The starting design was an antibody Fv modelled against a MoaD/ThiS family protein from an Aerophobetes bacterium. It sat over the target's C-terminal tail and the surface beside it.

Target sequence: MPEVLVKFYAGLKEKIGKSEVAVKANNPKEAIDALKYKLGDNFSRWVLGKDGLIKDHYVFLVNEQIVNKENLNTKKLKEGDILHIFPPIAGG

Starting design: VH: QVQLLQSGAELVRPGASVTLSCKASGYTFTDYIMHWVKQTPVRGLDWIGAFDLELDYEASNQKVKGRAILTADKSSSTAYMELRSLTSEDSAVYYCTRMENGYYFDVWGTGTTVTVSS VL: DVLMTQTPLSLPVSLGGQASISCRSSQSLLHQVIPPFIEWYLQKPGQSPKLLIYKFSKRFSGVPDRFSGSGSGTDFTLKISRVETEDLGVYYCFQRGIIPLTFGGGTKLEIK

Computed backbone of the complex, before any changes:
Amino acid sequence: MPEVLVKFYAGLKEKIGKSEVAVKANNPKEAIDALKYKLGDNFSRWVLGKDGLIKDHYVFLVNEQIVNKENLNTKKLKEGDILHIFPPIAGG
Amino acid sequence: QVQLLQSGAELVRPGASVTLSCKASGYTFTDYIMHWVKQTPVRGLDWIGAFDLELDYEASNQKVKGRAILTADKSSSTAYMELRSLTSEDSAVYYCTRMENGYYFDVWGTGTTVTVSS
Amino acid sequence: DVLMTQTPLSLPVSLGGQASISCRSSQSLLHQVIPPFIEWYLQKPGQSPKLLIYKFSKRFSGVPDRFSGSGSGTDFTLKISRVETEDLGVYYCFQRGIIPLTFGGGTKLEIK
Repeated sequence: MPEVLVKFYAGLKEKIGKSEVAVKANNPKEAIDALKYKLGDNFSRWVLGKDGLIKDHYVFLVNEQIVNKENLNTKKLKEGDILHIFPPIAGG
Repeated sequence: QVQLLQSGAELVRPGASVTLSCKASGYTFTDYIMHWVKQTPVRGLDWIGAFDLELDYEASNQKVKGRAILTADKSSSTAYMELRSLTSEDSAVYYCTRMENGYYFDVWGTGTTVTVSS
Repeated sequence: DVLMTQTPLSLPVSLGGQASISCRSSQSLLHQVIPPFIEWYLQKPGQSPKLLIYKFSKRFSGVPDRFSGSGSGTDFTLKISRVETEDLGVYYCFQRGIIPLTFGGGTKLEIK
């Protein structure tokens, strides 16, 4: 199972308490599940909608590619991939 | 019908402060982030900043840091921008605009003209 | 700050003609950790800006197919085929990938 790095941005960093977290996952859905397990209810509260997926108004990327809900189980992750979770106001 | 109703024109003296309002209607206010944009003939459109109520997070242009205070009131569906220590360079039209799903500005207010004169 | 440089500043065109507006960013928006969201707005005289193109190439709802956006890296282009009188006004490119969010300086489309 590849190890990937998940990055949180802007105000989300403060709410999560970390700017990045490493998880092992084969696809983005597994990465979300791993984050939920590792970070607990705080991750679910600030990042997930009622469907248990990334909130609709956030942007979710694997490297430079947007990941939509249709591709969560099918997009393959590789060792060293970077997953980005952007809230509506994001930036460096 | 989605509307952003902005407060009326302001004539103010240098050194004073002004607070502009932007009342949203026709949608769920907390589902969108309100942004503020300045417009002058010389510089065109300049982004000022935004406030994310959910995350309690403000991002703003460093050129207005410390002078622009962005707030919002959920109960009245109104966004506010206070601009302090006004100079003639602050004379402009100020727009509020909402950002759709973190992607683009789909609805703009009608603008508020601020004139700073001695 | 990302500087968005638009050229030309003024673009005279014949009705029915073709217009091309260039927008260049001072740094690549692709290598930032934020998506390369480039948008184009039109402000007609006396009106608020209106969205034309988002994600550098996607037309907003109701925008005619004679408007097209393209680009990559630092170079982005808006093209207008068969220019009509309702297309006149000032066009702005906009990036929202790097704070502060920045507009181009504008391009005034006008009739020859």

Binder residues carry H: for the heavy chain or L: for the light chain, and target residues have no prefix. Numbering is sequential along each chain rather than following an antibody scheme.

H:Ile33, H:Ala50, H:Asp52 and L:Ile99 gathered around Ile89 in the tail. From CDR-H2, H:Leu55 and H:Tyr57 reached the helix beginning at Gly11, while H:Glu54 paired with Lys55. CDR-L1 rested on the strand residues Leu61, His84 and Phe86.

All structures and rankings here were computed, and none was measured in an experiment. Each candidate was made from and compared with the best design so far, called the template.

## Candidate 1: H:Y57P

H:Tyr57 lay against Ala10, Gly11 and Ile89, and H:Y57P exchanged it for proline. The candidate ranked worse, and the template stayed. No reliable binding position emerged. Proline lacks the ring's reach and restricts the backbone, either of which may have unsettled CDR-H2.

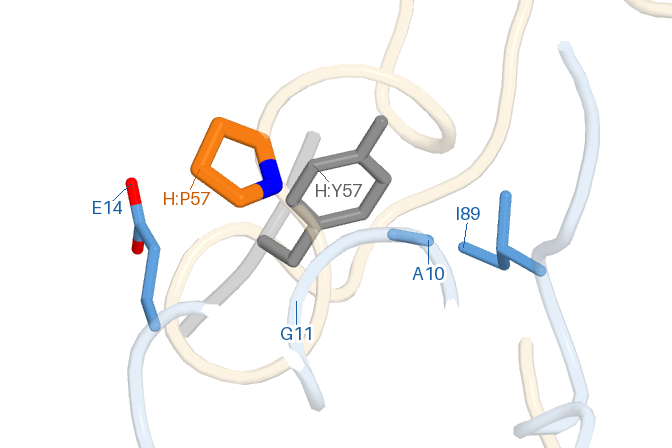
H:Y57P laid onto the template's pose near Ala10, Gly11, Glu14 and Ile89, with the old side chain gray, the new one orange and target residues blue. These views use one predicted model apiece and draw its polar contacts as dashes; the text goes by what most predictions agree on, which may be fewer bonds.

## Candidate 2: L:I99F

In CDR-L3, L:I99F replaced an isoleucine that touched Ile89, Ala90 and Gly91. This ranked better and became the template.

The pose shifted, leaving L:Phe99 against Gly91 and Gly92. H:His35 gained contact with Ile89, and H:Tyr57 formed a hydrogen bond to the Gly91 backbone. Glycines leave their backbone exposed, so a flat ring may have covered this stretch better than a branched side chain.

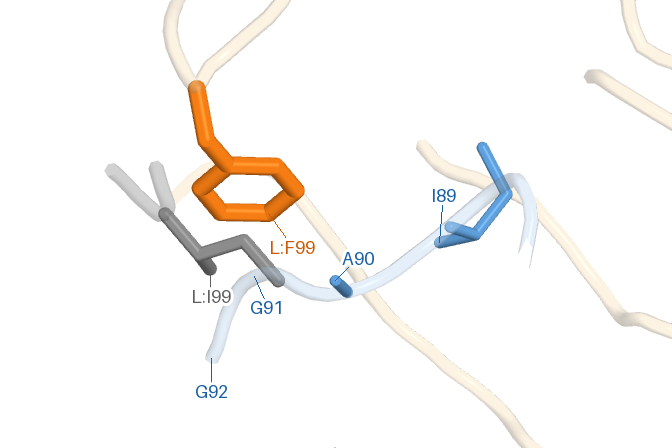
L:I99F beside Ile89, Ala90, Gly91 and Gly92.

## Candidate 3: H:Y57D, L:V33I, L:I34N

H:Y57D replaced the tyrosine that now touched Ala10 and Gly11 and bonded to Gly91. L:V33I and L:I34N altered two residues resting on Ile66 in the shifted pose.

The combination ranked far worse, with no dependable placement on the target. Two hydrophobic side chains had become polar, a plausible cost, although the three effects could not be separated.

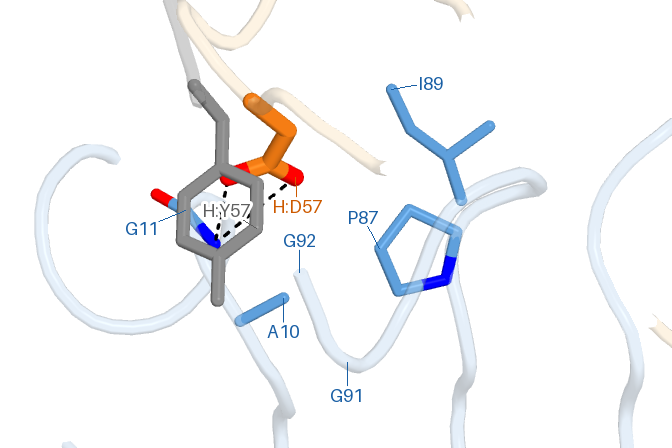
H:Y57D with Ala10, Gly11, Pro87, Ile89, Gly91 and Gly92.

## Candidate 4: H:F105L

H:F105L put leucine in place of a CDR-H3 phenylalanine that had no consistent contact with the target. It ranked better and was carried forward. The leucine made no lasting contact either, so the interface did not explain the gain. An indirect effect on the loop's support was one possibility.

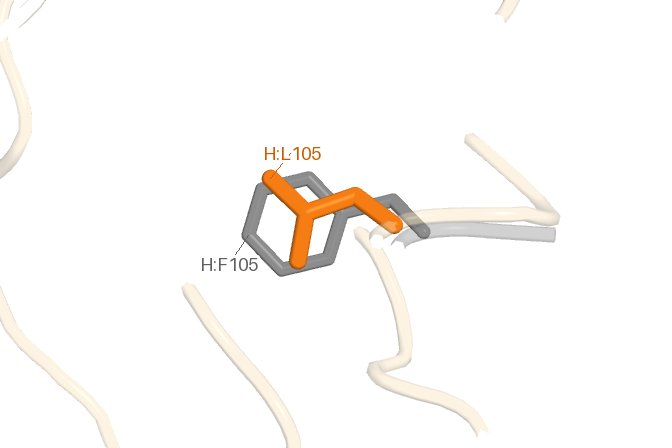
H:F105L, with no target residue close enough to be drawn.

## Candidate 5: H:I33L, H:N101P, H:G102D

H:I33L changed a residue lying against Pro88 and Ile89. In CDR-H3, H:N101P replaced an asparagine that grazed His57, and H:G102D a glycine that brushed His57 and Pro88. Together they ranked worse and were dropped.

H:Leu33 kept both contacts, H:Pro101 settled against His57, and H:Asp102 had no regular partner. H:Tyr103 gained contact with Pro88 and a hydrogen bond to the His57 backbone. These added contacts left the lower ranking unexplained.

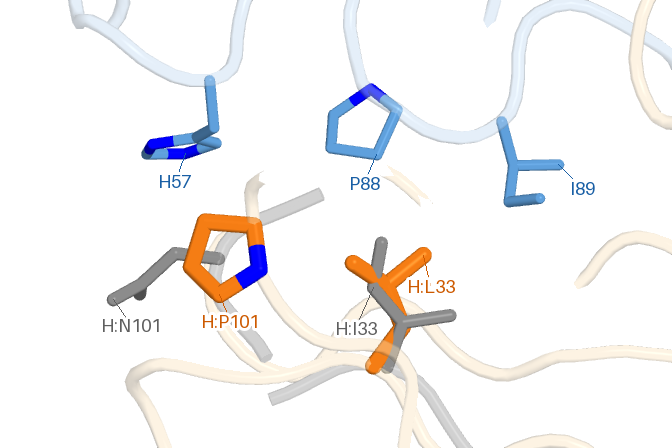
H:I33L and H:N101P near His57, Pro88 and Ile89.

## Candidate 6: H:E54D

H:Glu54 made a salt bridge with Lys55 and a hydrogen bond to His57. H:E54D kept the charge on a side chain one carbon shorter. The result ranked worse than the template.

Aspartate held on to Lys55 and added a salt bridge with Arg45, but lost His57. Glutamate's reach to the histidine may have been worth more than a second charge pair.

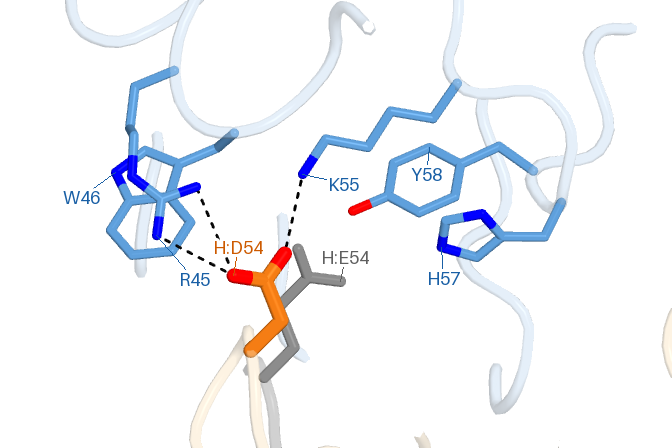
H:E54D among Arg45, Trp46, Lys55, His57 and Tyr58.

## Candidate 7: H:L55I

H:Leu55 nestled among Gly11, Leu12, Trp46 and Pro87, and H:L55I swapped it for its isomer. The ranking was far worse, and the binder could no longer be placed with confidence. Isoleucine is similarly hydrophobic but branches closer to the backbone, which suggested that this pocket was selective about shape.

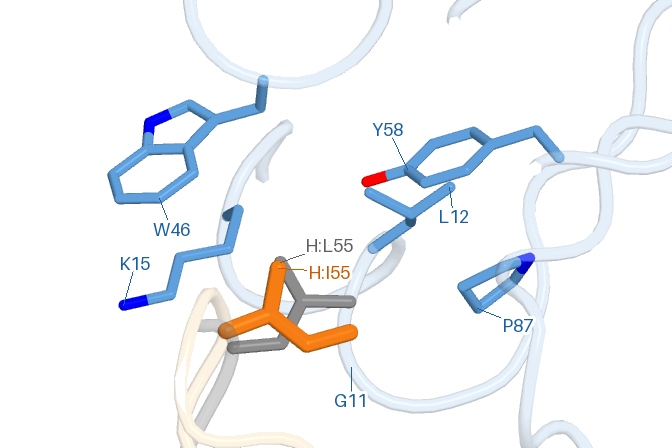
H:L55I surrounded by Gly11, Leu12, Lys15, Trp46, Tyr58 and Pro87.

## Candidate 8: H:D52I

H:D52I put a hydrophobic side chain in place of an aspartate that only skimmed Pro88 in the template. This candidate ranked far worse and yielded no trustworthy complex. So light a contact hardly accounted for the fall. Aspartate often steadies turns by hydrogen bonding to nearby backbone, and it may have done so in CDR-H2.

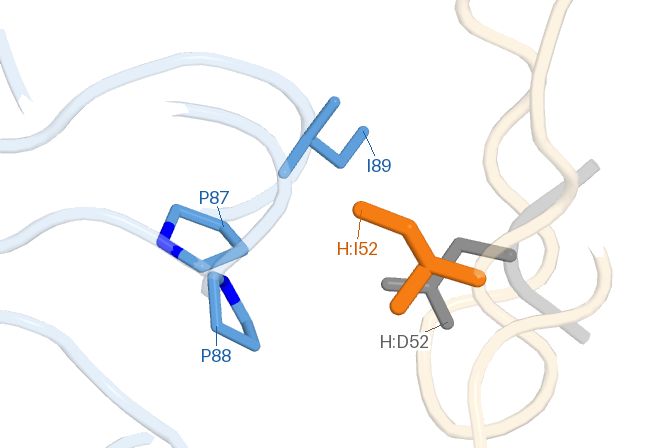
H:D52I next to Pro87, Pro88 and Ile89.

## Candidate 9: H:Y57D, L:H31G, L:F99E

H:Y57D replaced the tyrosine touching Ala10, Gly11 and Gly91, while L:F99E replaced the ring over Gly91 and Gly92. L:H31G changed a histidine with no persistent target contact.

The trio ranked far worse, and its position on the target was uncertain. Trading two rings for acids near an uncharged stretch and the target's terminal carboxylate was probably unfavorable, though no single replacement could be blamed.

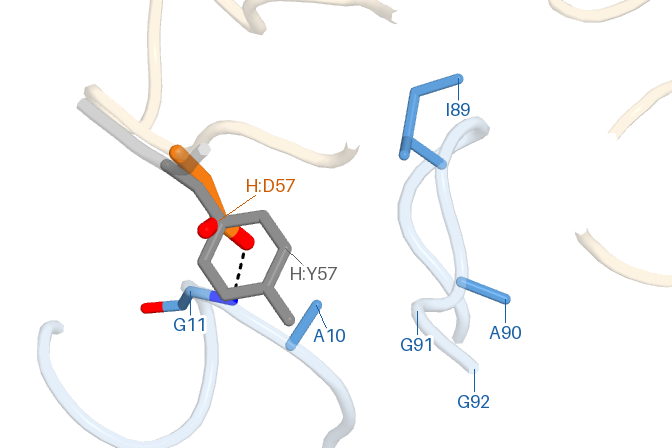
H:Y57D near Ala10, Gly11 and the tail from Ile89 to Gly92.

## Candidate 10: H:L55P

H:L55P placed proline where leucine met Gly11, Leu12, Trp46 and Pro87. It ranked far worse, without a convincing bound arrangement. Proline's compact ring probably could not fill the space that leucine occupied, and it may also have distorted the loop.

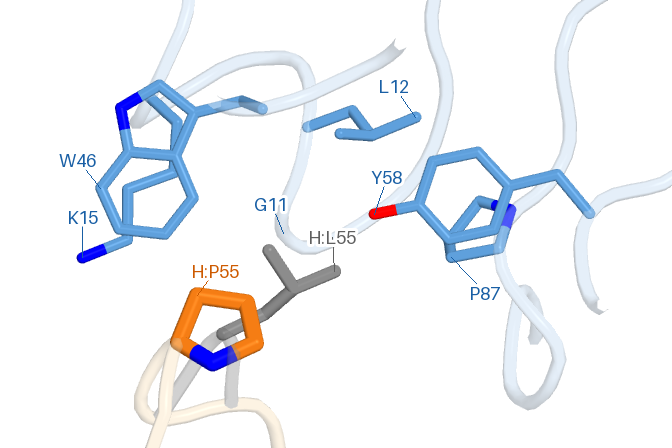
H:L55P laid onto the template's pose, with Gly11, Leu12, Trp46 and Pro87 among its neighbors.

## Candidate 11: H:D52Y

H:D52Y offered a large aromatic side chain in place of the aspartate at the edge of Pro88. The design ranked far worse, and the prediction settled on no clear pose. Both tyrosine and isoleucine had now fared badly here, consistent with a need for a small polar residue within the loop.

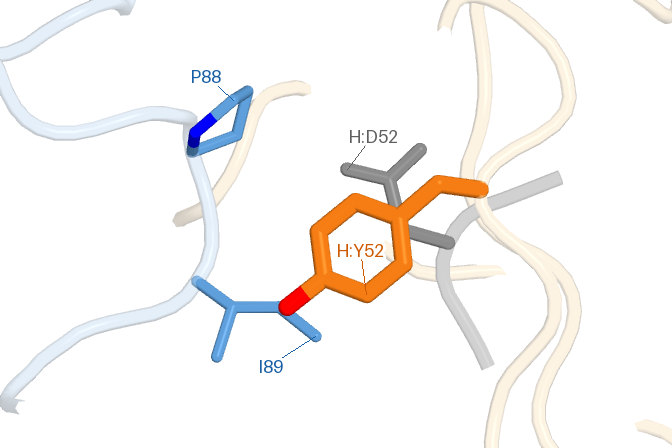
H:D52Y beside Pro88 and Ile89.

## Candidate 12: H:L55F

With H:L55F, the leucine enclosed by Gly11, Leu12, Trp46 and Pro87 became phenylalanine. This ranked far worse, leaving the docking unresolved. The ring may have been too bulky. Taken with isoleucine and proline, it implied that a nonpolar side chain was not enough without leucine's particular fit.

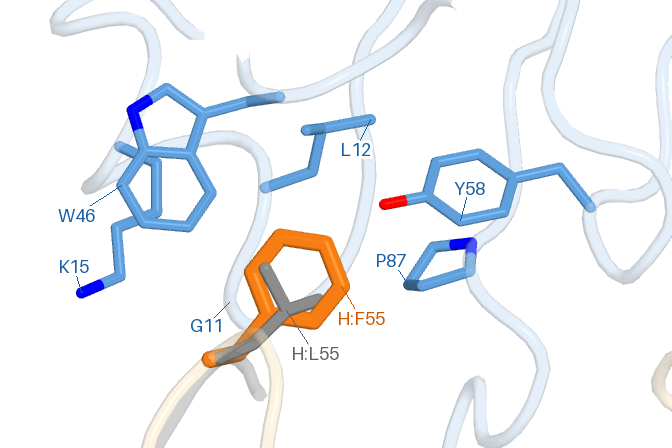
H:L55F facing Gly11, Leu12, Lys15, Trp46, Tyr58 and Pro87.

## Candidate 13: L:F99K

L:F99K substituted lysine for the phenylalanine covering Gly91 and Gly92. Compared with the template, it ranked worse. L:Lys99 still reached Gly91 but lost Gly92. A positive charge might seem suited to the end of a chain, yet the ring's broad face was apparently more useful than a slender, flexible side chain.

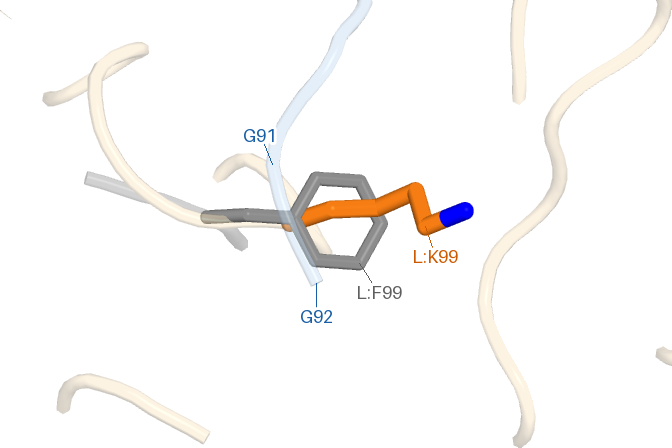
L:F99K alongside Gly91 and Gly92.

## Candidate 14: H:Y57G, H:N101L, L:P35R

H:Y57G removed the side chain contacting Ala10, Gly11 and Gly91. H:N101L changed the asparagine that grazed His57, and L:P35R replaced a proline resting on Val59 and Ile66.

The set ranked far worse and produced no credible binding geometry. Losing the tyrosine could have contributed, as could bringing a long, charged arginine to a hydrophobic patch.

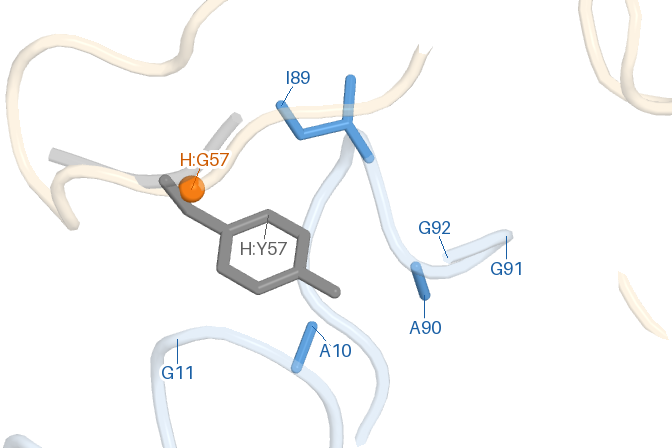
H:Y57G with Ala10, Gly11 and the tail from Ile89 to Gly92.

## Candidate 15: H:L55Y, L:F99L, L:L101E

H:L55Y put tyrosine into the pocket by Leu12 and Trp46. L:F99L replaced the ring on Gly91 and Gly92, and L:L101E changed a leucine lightly touching Ile89.

This design ranked far worse, with its placement in doubt. The earlier result with phenylalanine made H:Tyr55 a likely contributor, but both light-chain replacements also removed nonpolar surface near the tail.

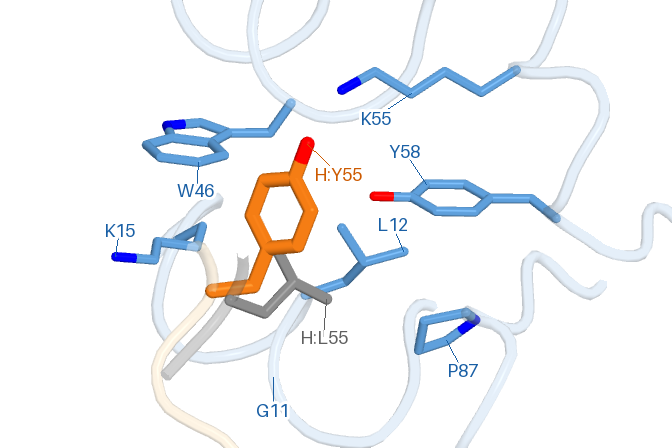
H:L55Y laid onto the template's pose near Gly11, Leu12, Trp46, Lys55 and Pro87.

## Candidate 16: H:I33V, H:L55Y, L:I34V

H:I33V shortened the side chain against Pro88 and Ile89, and L:I34V shortened one then touching Phe86. H:L55Y again replaced the leucine among Gly11, Leu12, Trp46 and Pro87.

The candidate ranked far worse and found no well-defined seat on the target. Crowding by the tyrosine was a reasonable suspicion, so the result said little about either valine.

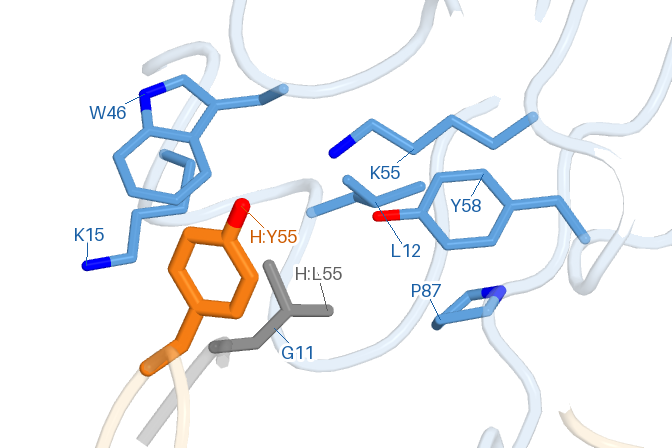
H:L55Y overlaid on the template's pose, with Gly11, Leu12, Lys15, Trp46, Tyr58 and Pro87.

## Candidate 17: H:A50I

H:A50I enlarged an alanine in direct contact with Ile89. It ranked far worse, so the template stood.

H:Ile50 still touched Ile89, and L:Phe99 gained contact with it too. However, H:Ile33 lost Ile89, and H:Glu54 lost its hydrogen bond to His57. The extra bulk probably displaced the tail from a recess that alanine had left open.

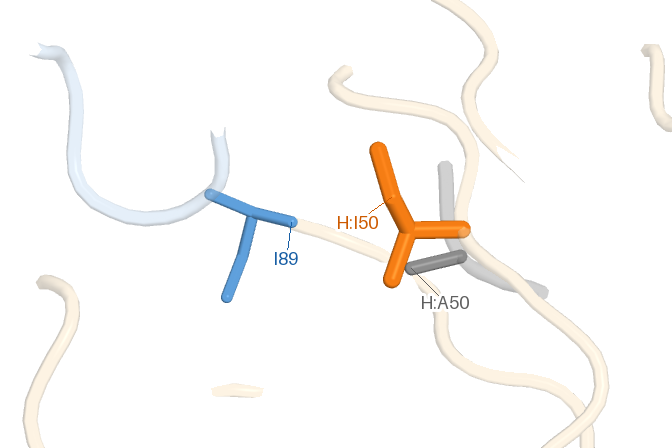
H:A50I against Ile89.

## Candidate 18: H:M99D, L:P36K, L:L101Y

H:M99D replaced a methionine that brushed Pro88, and L:P36K a proline with no stable target contact. L:L101Y changed the leucine at the edge of Ile89. The combination ranked better and became the template.

L:Tyr101 formed a hydrogen bond to the Ala90 backbone, H:Asp99 grazed Ile89, and L:Lys36 had no regular target partner. Elsewhere, H:Tyr57 gained contact with Glu14, L:Ile34 with Gly91, and L:Pro35 with Phe86. The new hydrogen bond may have helped secure the tail, but the gain belonged to the three replacements together.

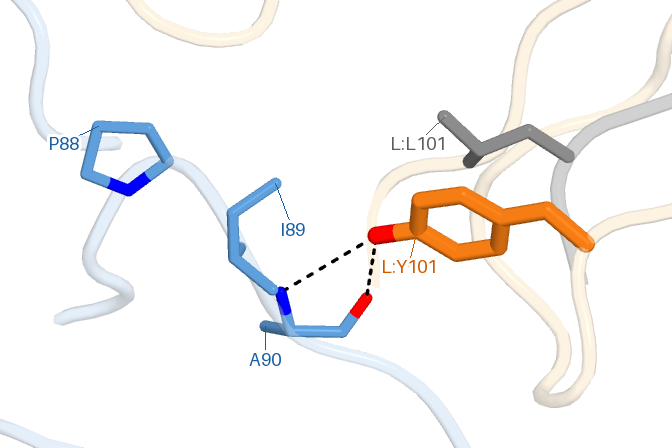
L:L101Y near Pro88, Ile89 and Ala90.

## The final design

Candidate 18 was the best overall. It carried H:M99D, H:F105L, L:P36K, L:I99F and L:L101Y, ranked far better than the start, and had a confidently predicted interface.

Final design: VH: QVQLLQSGAELVRPGASVTLSCKASGYTFTDYIMHWVKQTPVRGLDWIGAFDLELDYEASNQKVKGRAILTADKSSSTAYMELRSLTSEDSAVYYCTRDENGYYLDVWGTGTTVTVSS VL: DVLMTQTPLSLPVSLGGQASISCRSSQSLLHQVIPKFIEWYLQKPGQSPKLLIYKFSKRFSGVPDRFSGSGSGTDFTLKISRVETEDLGVYYCFQRGIFPYTFGGGTKLEIK

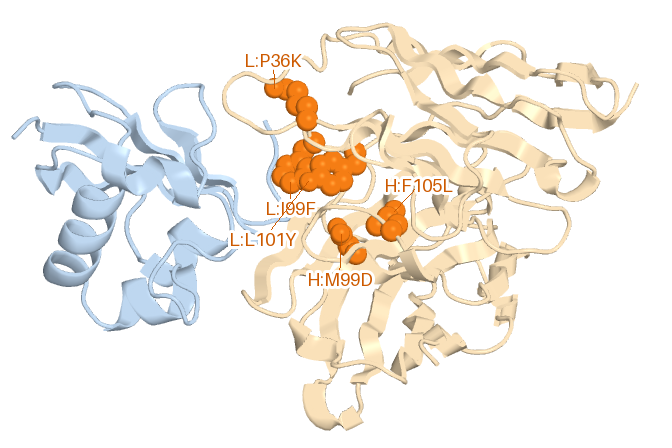
The whole final complex, with the target pale blue, the binder pale orange and side chains that differ from the start as orange spheres.

## What this target wants from a binder

The predictions favored a close fit around the tail from Pro88 to Gly92. H:Ile33 and a small H:Ala50 accommodated Ile89, while an aromatic L:Phe99 lay along Ile89, Ala90 and Gly91 in the final complex. The exposed backbone offered hydrogen bonds, from Ala90 to L:Tyr101 and from Gly92 to the backbone of L:Gly97.

Beside the tail, they favored leucine at H:55 for the pocket of Gly11, Leu12, Trp46 and Pro87. Tyrosine at H:57 covered Ala10, Gly11 and Glu14, and glutamate at H:54 reached both Lys55 and His57. Nonpolar L:Val33, L:Ile34 and L:Pro35 covered the strand surface around Phe86, though they were never varied individually.

The rankings argued against extra bulk at H:50, a shorter acid at H:54, lysine at L:99, and giving up H:Leu55 or H:Tyr57. They also favored keeping H:Asp52 over a larger hydrophobic or aromatic residue and using leucine at H:105, two positions that mattered despite little or no contact with the target.